# Editing an antibody against an OmpR/PhoB-type domain

The starting design was an antibody Fv set against an OmpR/PhoB-type domain-containing protein from Actinomycetota. All structures and outcomes here came from computation, and no affinity was measured.

Target sequence: MIVGEHKKMSSTTSGLSPQEHAVYSVLETHKGRVVSRYNLVREAQLTELSDRRCDALISAIRGHLGSDRIVTVRRRGWMLTD

Starting heavy and light variable domains: VH: EVQLVQSGPELKKPGASVKVSCKASGYTFTEYLLNWVRQAPGQGLEWMGWIIVILGEPTYADDFKGRFVFSLDTSVSTAYLQISSLKAEDTAVYYCERGMRFDNWGQGTLVTVSS VL: DIQVTQSPSSLSASVGDRVTITCITSTDVSNHLNWYQQKPGKVPKLLISGATTLQPGVPSRFSGSGSGTDFTLTISSLQPEDVATYYCLQNRNRKLTFGQGTKVEIK

Here is the predicted structure of the unmutated complex.
């Protein structure tokens, strides 16, 4: 059972879609740690999402946040650093 | 059990160099970025910067651009902090820490710089 | 750069007292603020993550509240083992920033 933190959407994340926000929230929870594609979609509760769709969500988040906030780690996943 | 084990204390003269090591175990070393934090005697904690281990890519806080160099040897799961041209004001405990939660700290390395 | 102002810098209280420590950030950090306890000669220990989430093994007398720019760590009934220096850390954006610390002592 996960007893979660209460999270509020910040001004940085305003304008993200619900799925984009869900993915961002997982990355934010694991800031500074590589999150695999598999774990990302599981924790975001988007397990029926295709790999292509997951990549599109990451790309959209990256476009919203600006470059350099999400590090792509080839064949491993993604890391939010800032 | 996650562990970050740092090298022992150092006594140095001004102008010398020091290299502090931080050996990681209990997790996949390349999975997290790794921070360095300074605490001068009787002072608070100062974030010095981090290194993104999988990429070997350091980022330094503004006050630590120059004489401070972060490096890695991933074959032995070890991070290094090198401080060159040591000054008395570099006297501090230096901590390594993984990730951005700051929930797994090395034990600290005291570097004393004394003329 | 995000500035973090922690207050008070020190305090002295009796066993059983309610203790309140505050951190104010110069910009909105949402819930990206953690609290740490550091005893003399020891490494810092995470108490509260995400402003309000109590870490496993941390006594329930510790609590965190706030969001945005104003954050509070509360010790509901101070115990002798709580003598330490407490730090907040903002870990939202750009440069990570610790508060300057609050030294807590028993009268």
């Amino acid at each position: 059972m996960i007893v979660g933190e209460h999270k509020k959407m910040s001004s940085t994340t305003s304008g993200l879609s619900p799925q984009e926000h869900a993915v961002y929230s997982v990355l934010e929870t694991h800031k500074g740690r590589v999150v695999s594609r598999y774990n990302l979609v599981r924790e975001a509760q988007l397990t029926e999402l295709s790999d292509r769709r997951c990549d599109a969500l990451i790309s959209a988040i990256r476009g919203h946040l600006g470059s350099d906030r999400i590090v792509t780690v080839r064949r491993r996943g993604w890391m939010l650093t800032d | 059990e996650v562990q970050l084990v740092q090298s022992g204390p150092e006594l140095k003269k001004p102008g010398a160099s020091v290299k502090v090591s931080c050996k990681a175990s209990g997790y996949t070393f390349t999975e997290y970025l790794l921070n360095w934090v300074r605490q001068a005697p009787g002072q608070g904690l100062e974030w010095m910067g981090w290194i993104i281990v999988i990429l070997g890519e350091p980022t330094y806080a503004d006050d630590f651009k120059g004489r401070f160099v972060f490096s890695l040897d991933t074959s032995v799961s070890t991070a290094y902090l090198q401080i060159s041209s040591l000054k008395a004001e570099d006297t501090a405990v230096y901590y390594c820490e993984r990730g951005m939660r700051f929930d797994n700290w090395g034990q600290g390395t005291l570097v004393t710089v004394s003329s | 750069d995000i500035q973090v102002t922690q207050s008070p810098s020190s305090l002295s209280a009796s066993v059983g007292d309610r203790v309140t420590i505050t951190c104010i950030t110069s910009t909105d950090v949402s819930n990206h603020l953690n609290w740490y306890q550091q005893k003399p000669g020891k490494v810092p220990k995470l108490l509260i993550s995400g402003a309000t989430t109590l870490q496993p093994g941390v006594p329930s007398r510790f609590s965190g509240s706030g969001s945005g720019t104003d954050f509070t760590l509360t010790i509901s009934s101070l115990q002798p083992e709580d003598v330490a220096t407490y730090y907040c850390l903002q870990n939202r954006n750009r440069k990570l920033t610790f508060g300057q610390g609050t030294k807590v002592e028993i009268k």

Antibody residues carry H: for heavy or L: for light, numbered sequentially along each chain. Unprefixed residues belong to the target.

CDR-H1 lay along the target's Lys31 to Val34 loop. H:Glu31 formed a salt bridge with Arg33, and backbone hydrogen bonds joined H:Glu31 to Val34 and H:Leu33 to Gly32. CDR-H2 packed on Val71, Val73 and Thr81, while H:Met100 of CDR-H3 rested against Lys31, Gly32 and Thr81. The light chain made mostly polar contacts, with Thr12, Glu28, Lys31 and Asp82.

## The Lys31 to Val34 loop

The first variant changed L:Asn91 to Gln in CDR-L3, where the asparagine had a backbone hydrogen bond with Lys31. Predicted affinity was much higher, and this became the current lead. The glutamine hydrogen-bonded to Lys31, and L:Arg94 gained contacts with Asp68 and Thr81, although L:His32 let go of Glu28 and L:Arg92 lost its bond to Lys31. The longer amide may have let CDR-L3 settle more favorably.

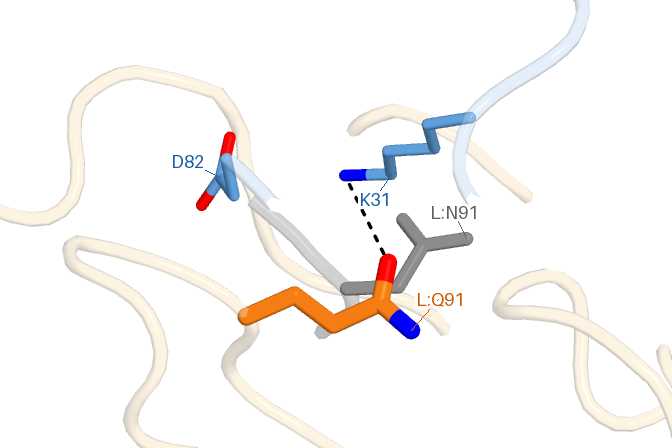
L:Asn91 to Gln near Lys31 and Asp82, with the old side chain gray, the new one orange and target residues blue. These views use one predicted model apiece and draw its polar contacts as dashes; the description keeps to bonds found in a majority of the models.

In CDR-H1, H:Tyr32 packed on Arg33 and hydrogen-bonded to it. Editing H:Tyr32 to Trp left predicted binding essentially unchanged, so the tyrosine stayed. Tryptophan kept the packing without the hydrogen bond, suggesting that either aromatic ring could lie against the arginine.

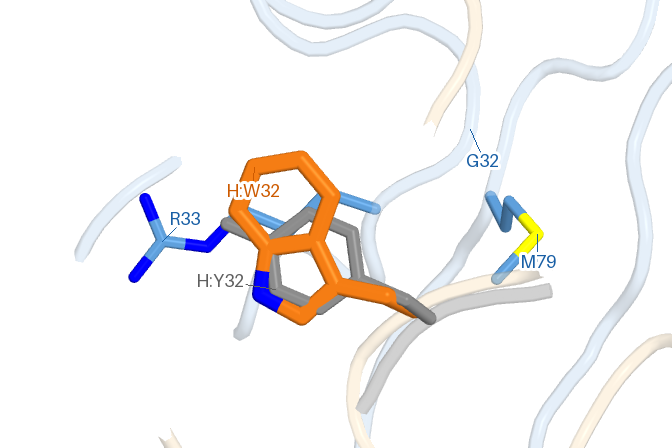
H:Tyr32 to Trp, shown with Gly32, Arg33 and Met79.

Next came H:Thr30 to Trp, replacing a CDR-H1 residue that hydrogen-bonded to Arg76. This variant ranked higher and took over as the current lead. The indole packed on both Val34 and Arg76. A broad ring can cover a valine and lie along an arginine, which probably outweighed the lost bond.

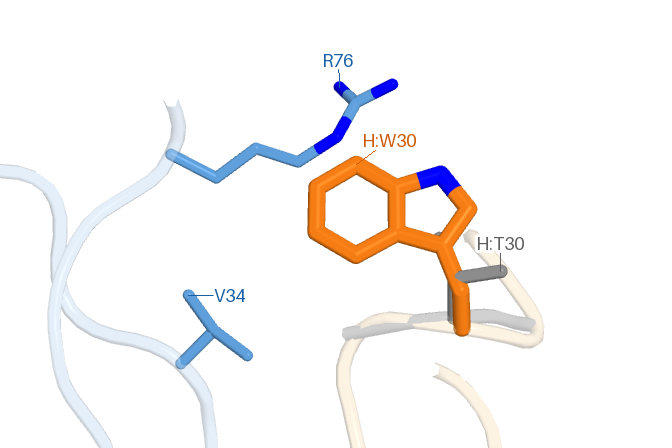
H:Thr30 to Trp beside Val34 and Arg76.

H:Tyr32 to Trp was then tried on this background, with the tyrosine still packing and hydrogen-bonding at Arg33. Predicted affinity stayed about level, and the edit was left behind. Again only the packing survived, while H:Glu31 stopped packing on Arg33 and H:Leu55 on Val71. The larger ring seemed to add nothing.

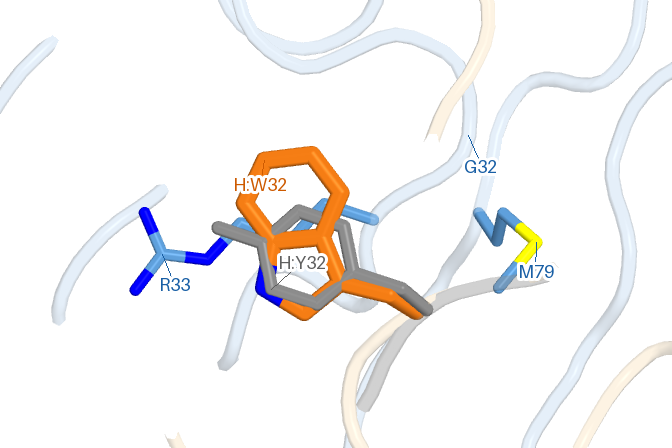
H:Tyr32 to Trp with Gly32, Arg33 and Met79 drawn.

## The strands and the light-chain edge

One variant paired H:Ile54 to Arg in CDR-H2 with L:Asn93 to Ser in CDR-L3. The isoleucine had packed on Val73, and the asparagine had hydrogen-bonded to Arg69. The result was expected to be a far weaker binder and was dropped. No reliable pose emerged. Positive charge near Arg74 and Arg76 could have been repelled, or serine could have been too short to reach Arg69, but the effects could not be separated.

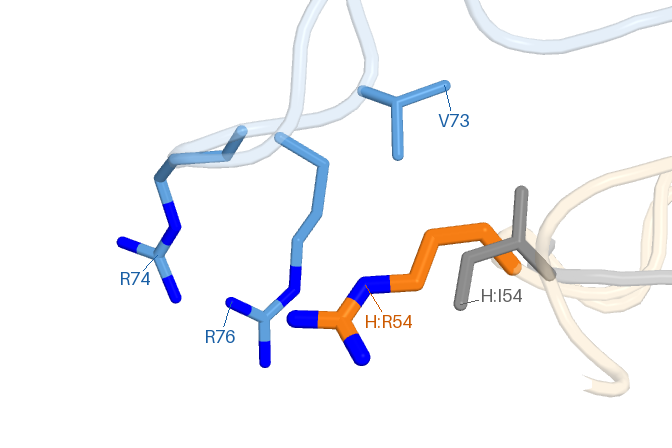
H:Ile54 to Arg among Val73, Arg74 and Arg76.

Another combined H:Ile54 to Trp, again over Val73, with L:His32 to Lys in CDR-L1. In the current lead, that histidine packed on Glu28 and hydrogen-bonded to Lys31. Predicted binding improved, and both edits were carried forward. The tryptophan packed on Val73 and Arg76 and hydrogen-bonded to the Arg74 backbone. The lysine reached the target's helix, forming a salt bridge with Glu28 and a hydrogen bond with Tyr24. Nearby, H:Ile52 took up packing on Val71 as H:Leu55 lost it. Wider coverage and complementary charge were both plausible contributors.

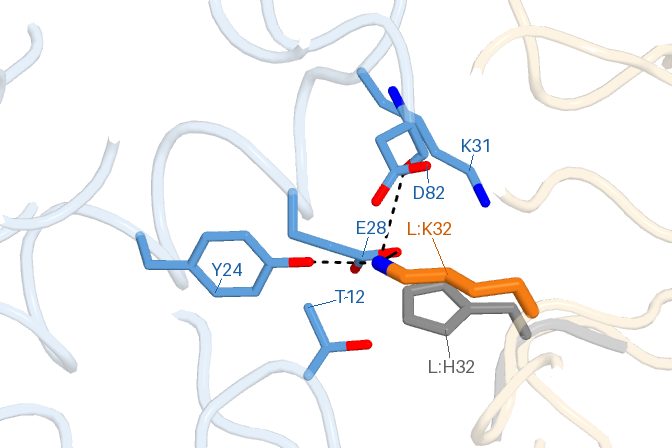
L:His32 to Lys, with Thr12, Tyr24, Glu28, Lys31 and Asp82.

The following variant changed L:Lys32 to Asp and L:Arg94 to Ser. The lysine had held Tyr24 and Glu28, while the arginine had packed on Asp68, Arg69 and Thr81, hydrogen-bonding to Thr81 and the Asp68 backbone. Predicted affinity was lower, and neither edit was kept. The serine bonded to Thr81 and Asp82. The aspartate found a salt bridge with Lys31 but sat close to the like-charged Glu28, and L:Gln91 lost its bond to Lys31. Repulsion was a reasonable suspect, though this pair alone could not establish it.

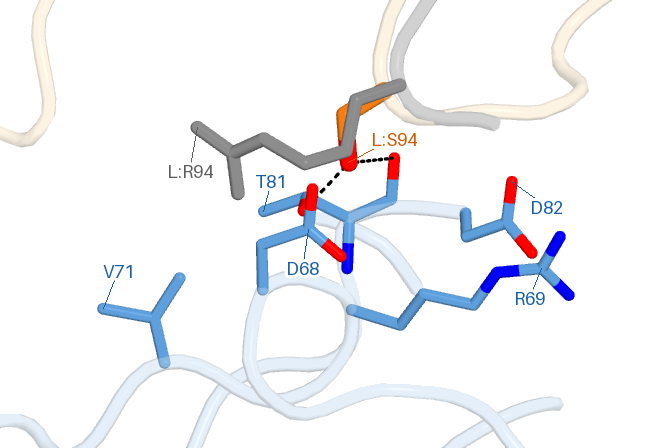
L:Arg94 to Ser beside Asp68, Arg69, Val71, Thr81 and Asp82.

H:Trp30 to Thr, at the position covering Val34 and Arg76, came with L:Ser30 to Thr, at a CDR-L1 position that only grazed Ser10, Ser11 and Thr12. The variant ranked lower and was set aside. H:Thr30 scarcely reached Arg76, and L:Thr30 made no lasting contact. Since the tryptophan had helped when introduced alone, its removal was the likelier cause.

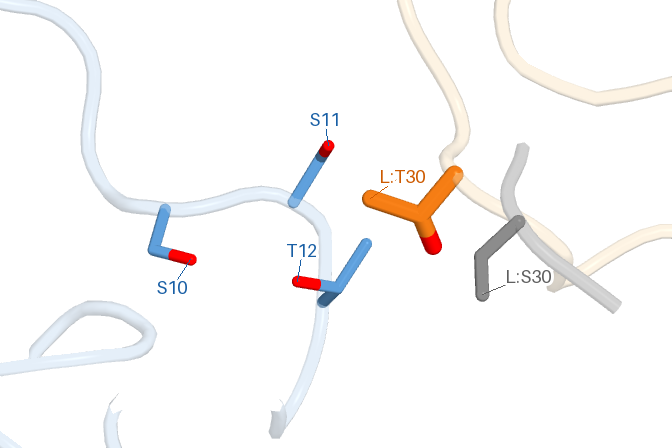
L:Ser30 to Thr near Ser10, Ser11 and Thr12.

## Around Arg33 and Val71

H:Tyr32 to Lys was tested together with H:Leu55 to His. The tyrosine had packed on Arg33, whereas the CDR-H2 leucine only brushed Val71, Thr72 and Arg74. Predicted binding was sharply reduced, leaving the current lead in place. The complex had no dependable pose to inspect. A lysine facing Arg33 might have been repelled, although the histidine could also have contributed.

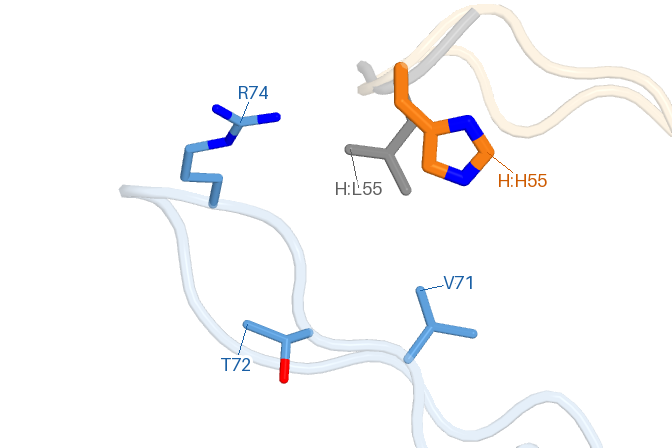
H:Leu55 to His near Val71, Thr72 and Arg74, with the variant laid onto the earlier design's pose.

At the same positions, the next edits were H:Tyr32 to Ala, facing Arg33, and H:Leu55 to Met, beside Val71. This variant ranked far lower and was discarded. Alanine still touched Arg33, and methionine skimmed Val71. However, H:Glu31 lost its salt bridge, H:Arg98 came near the like-charged Arg33, and H:Ile52 and H:Trp54 lost their holds on Val71 and Arg74. An aromatic ring at H:32 may have supported the surrounding contacts, which would fit the tolerance for tryptophan, but both nonaromatic replacements came with an edit at H:55.

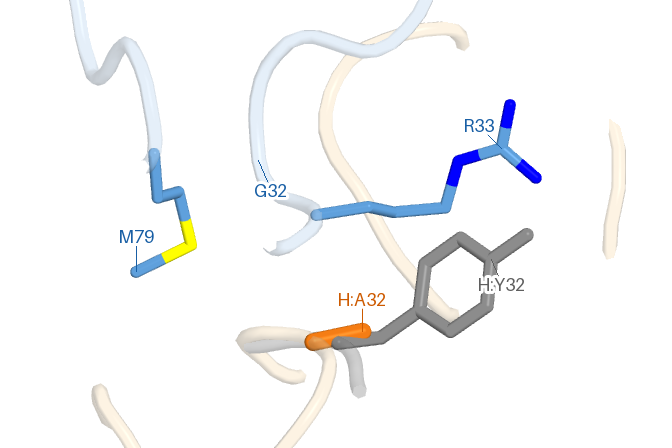
H:Tyr32 to Ala, shown with Gly32, Arg33 and Met79.

## CDR-L3 near Arg69

L:Arg92 to Gln replaced a positive charge that sat close to the target's Arg69. The variant was expected to be a weaker binder, so the arginine stayed. Glutamine made only glancing contact with Asp82. Elsewhere, L:Lys32 lost Tyr24, L:Gln91 lost Lys31 and H:Met100 lost Thr81. The arginine may have helped position its neighbors, though its own contacts did not explain the result.

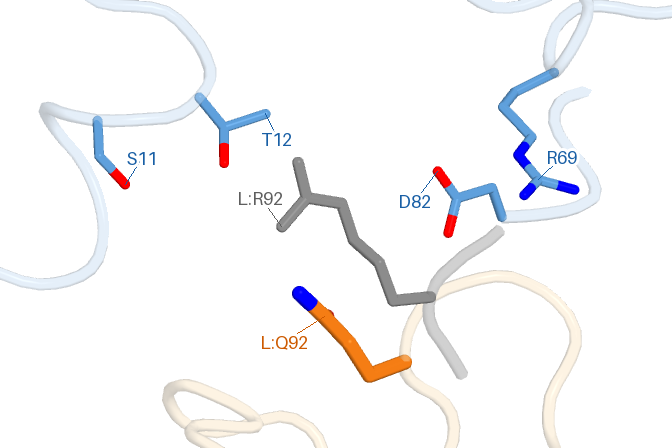
L:Arg92 to Gln, with Ser11, Thr12, Arg69 and Asp82.

L:Arg94 to Ser was then made alone, replacing the side chain that spanned Asp68, Arg69 and Thr81. Predicted binding was about the same, and the current lead was retained. Serine hydrogen-bonded to Thr81 and the Asp68 backbone and still packed on Thr81, so a small polar residue apparently sufficed. This pointed to L:Lys32 to Asp as the main liability in the earlier pair.

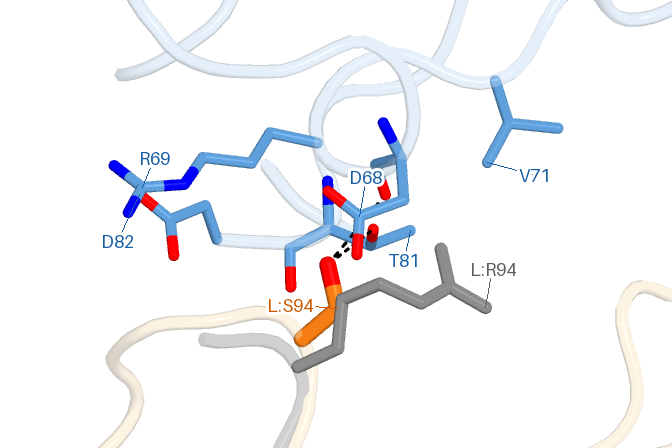
L:Arg94 to Ser on its own, beside Asp68, Arg69, Val71, Thr81 and Asp82.

## The surface around Met79 and Thr81

In CDR-H1, H:Leu33 to Phe altered a residue that packed on Gly32 and Met79 and shared a backbone hydrogen bond with Gly32. Predicted affinity was far lower, and the leucine was kept. The variant could not be placed with confidence. A bulkier, rigid ring probably did not fit where the two backbones came so close.

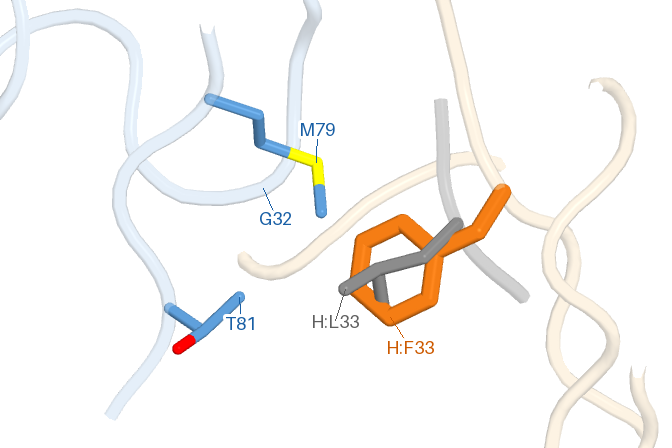
H:Leu33 to Phe among Gly32, Met79 and Thr81.

H:Trp50 to Leu replaced the CDR-H2 ring that packed on Thr81. Predicted binding was reduced, and the edit went no further. Leucine made no consistent target contact, H:Met100 also came off Thr81, and L:Asn93 stopped packing on Arg69. The smaller side chain likely left a gap.

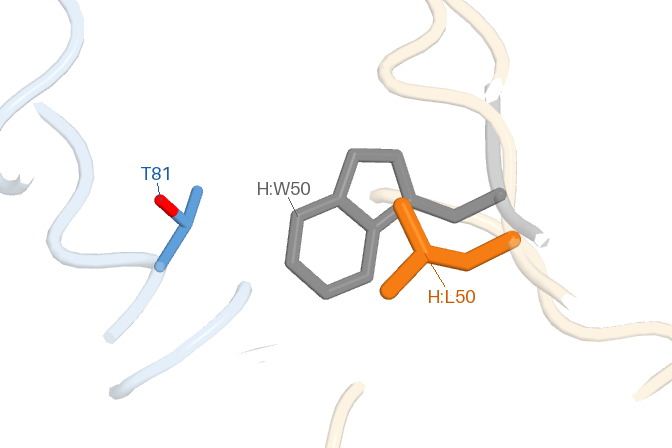
H:Trp50 to Leu next to Thr81.

The last variant joined H:Ile52 to Leu with L:Gln91 to Thr. The CDR-H2 isoleucine had packed on Val71 and Met79, and the glutamine had hydrogen-bonded to Lys31. The pair ranked much lower and was not adopted. Leucine only grazed Val71, Met79 and Thr81, while threonine made a backbone bond with Lys31, as the original asparagine had. Contacts from H:Leu33 to Met79, H:Trp54 to Arg74 and L:Lys32 to Tyr24 also disappeared. Altered branching, shorter reach or both could have loosened the fit.

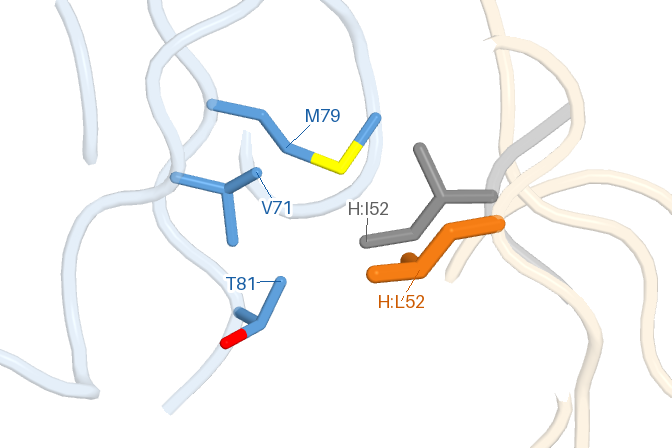
H:Ile52 to Leu, shown with Val71, Met79 and Thr81.

## What this target wants from a binder

The best design overall carried L:Asn91 to Gln, H:Thr30 to Trp, H:Ile54 to Trp and L:His32 to Lys. It ranked far higher than the start, with a confidently predicted interface.

Final sequences: VH: EVQLVQSGPELKKPGASVKVSCKASGYTFWEYLLNWVRQAPGQGLEWMGWIIVWLGEPTYADDFKGRFVFSLDTSVSTAYLQISSLKAEDTAVYYCERGMRFDNWGQGTLVTVSS VL: DIQVTQSPSSLSASVGDRVTITCITSTDVSNKLNWYQQKPGKVPKLLISGATTLQPGVPSRFSGSGSGTDFTLTISSLQPEDVATYYCLQQRNRKLTFGQGTKVEIK

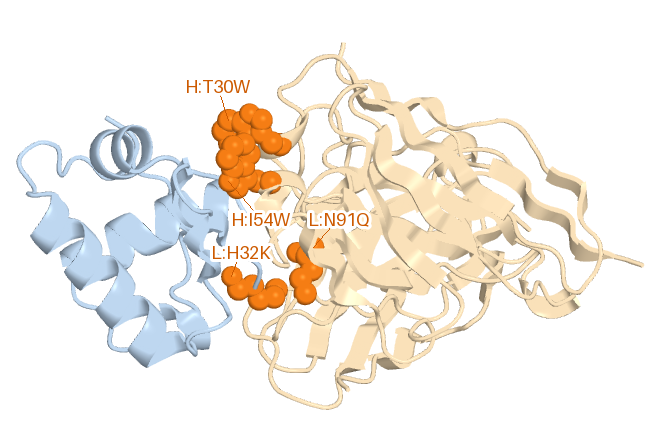
The whole final complex, with the target pale blue, the binder pale orange and side chains that differ from the start as orange spheres.

On the heavy chain, the predictions favored tryptophan at H:30 over Val34 and Arg76, tryptophan at H:50 on Thr81, and leucine at H:33 against Gly32 and Met79. Either tyrosine or tryptophan served at H:32, beside the H:Glu31 salt bridge to Arg33. Tryptophan at H:54 and isoleucine at H:52 appeared to suit the strands, although that evidence came from paired edits.

On the light chain, they favored glutamine at L:91 for Lys31, arginine at L:92 and, less directly, lysine at L:32 for Glu28 and Tyr24. Position L:94 accepted arginine or serine.

The predictions argued against phenylalanine at H:33, leucine at H:50 and glutamine at L:92. More tentatively, they discouraged an acid facing Glu28, a nonaromatic residue at H:32, and new positive charge beside Arg33 or the Arg74 to Arg76 stretch.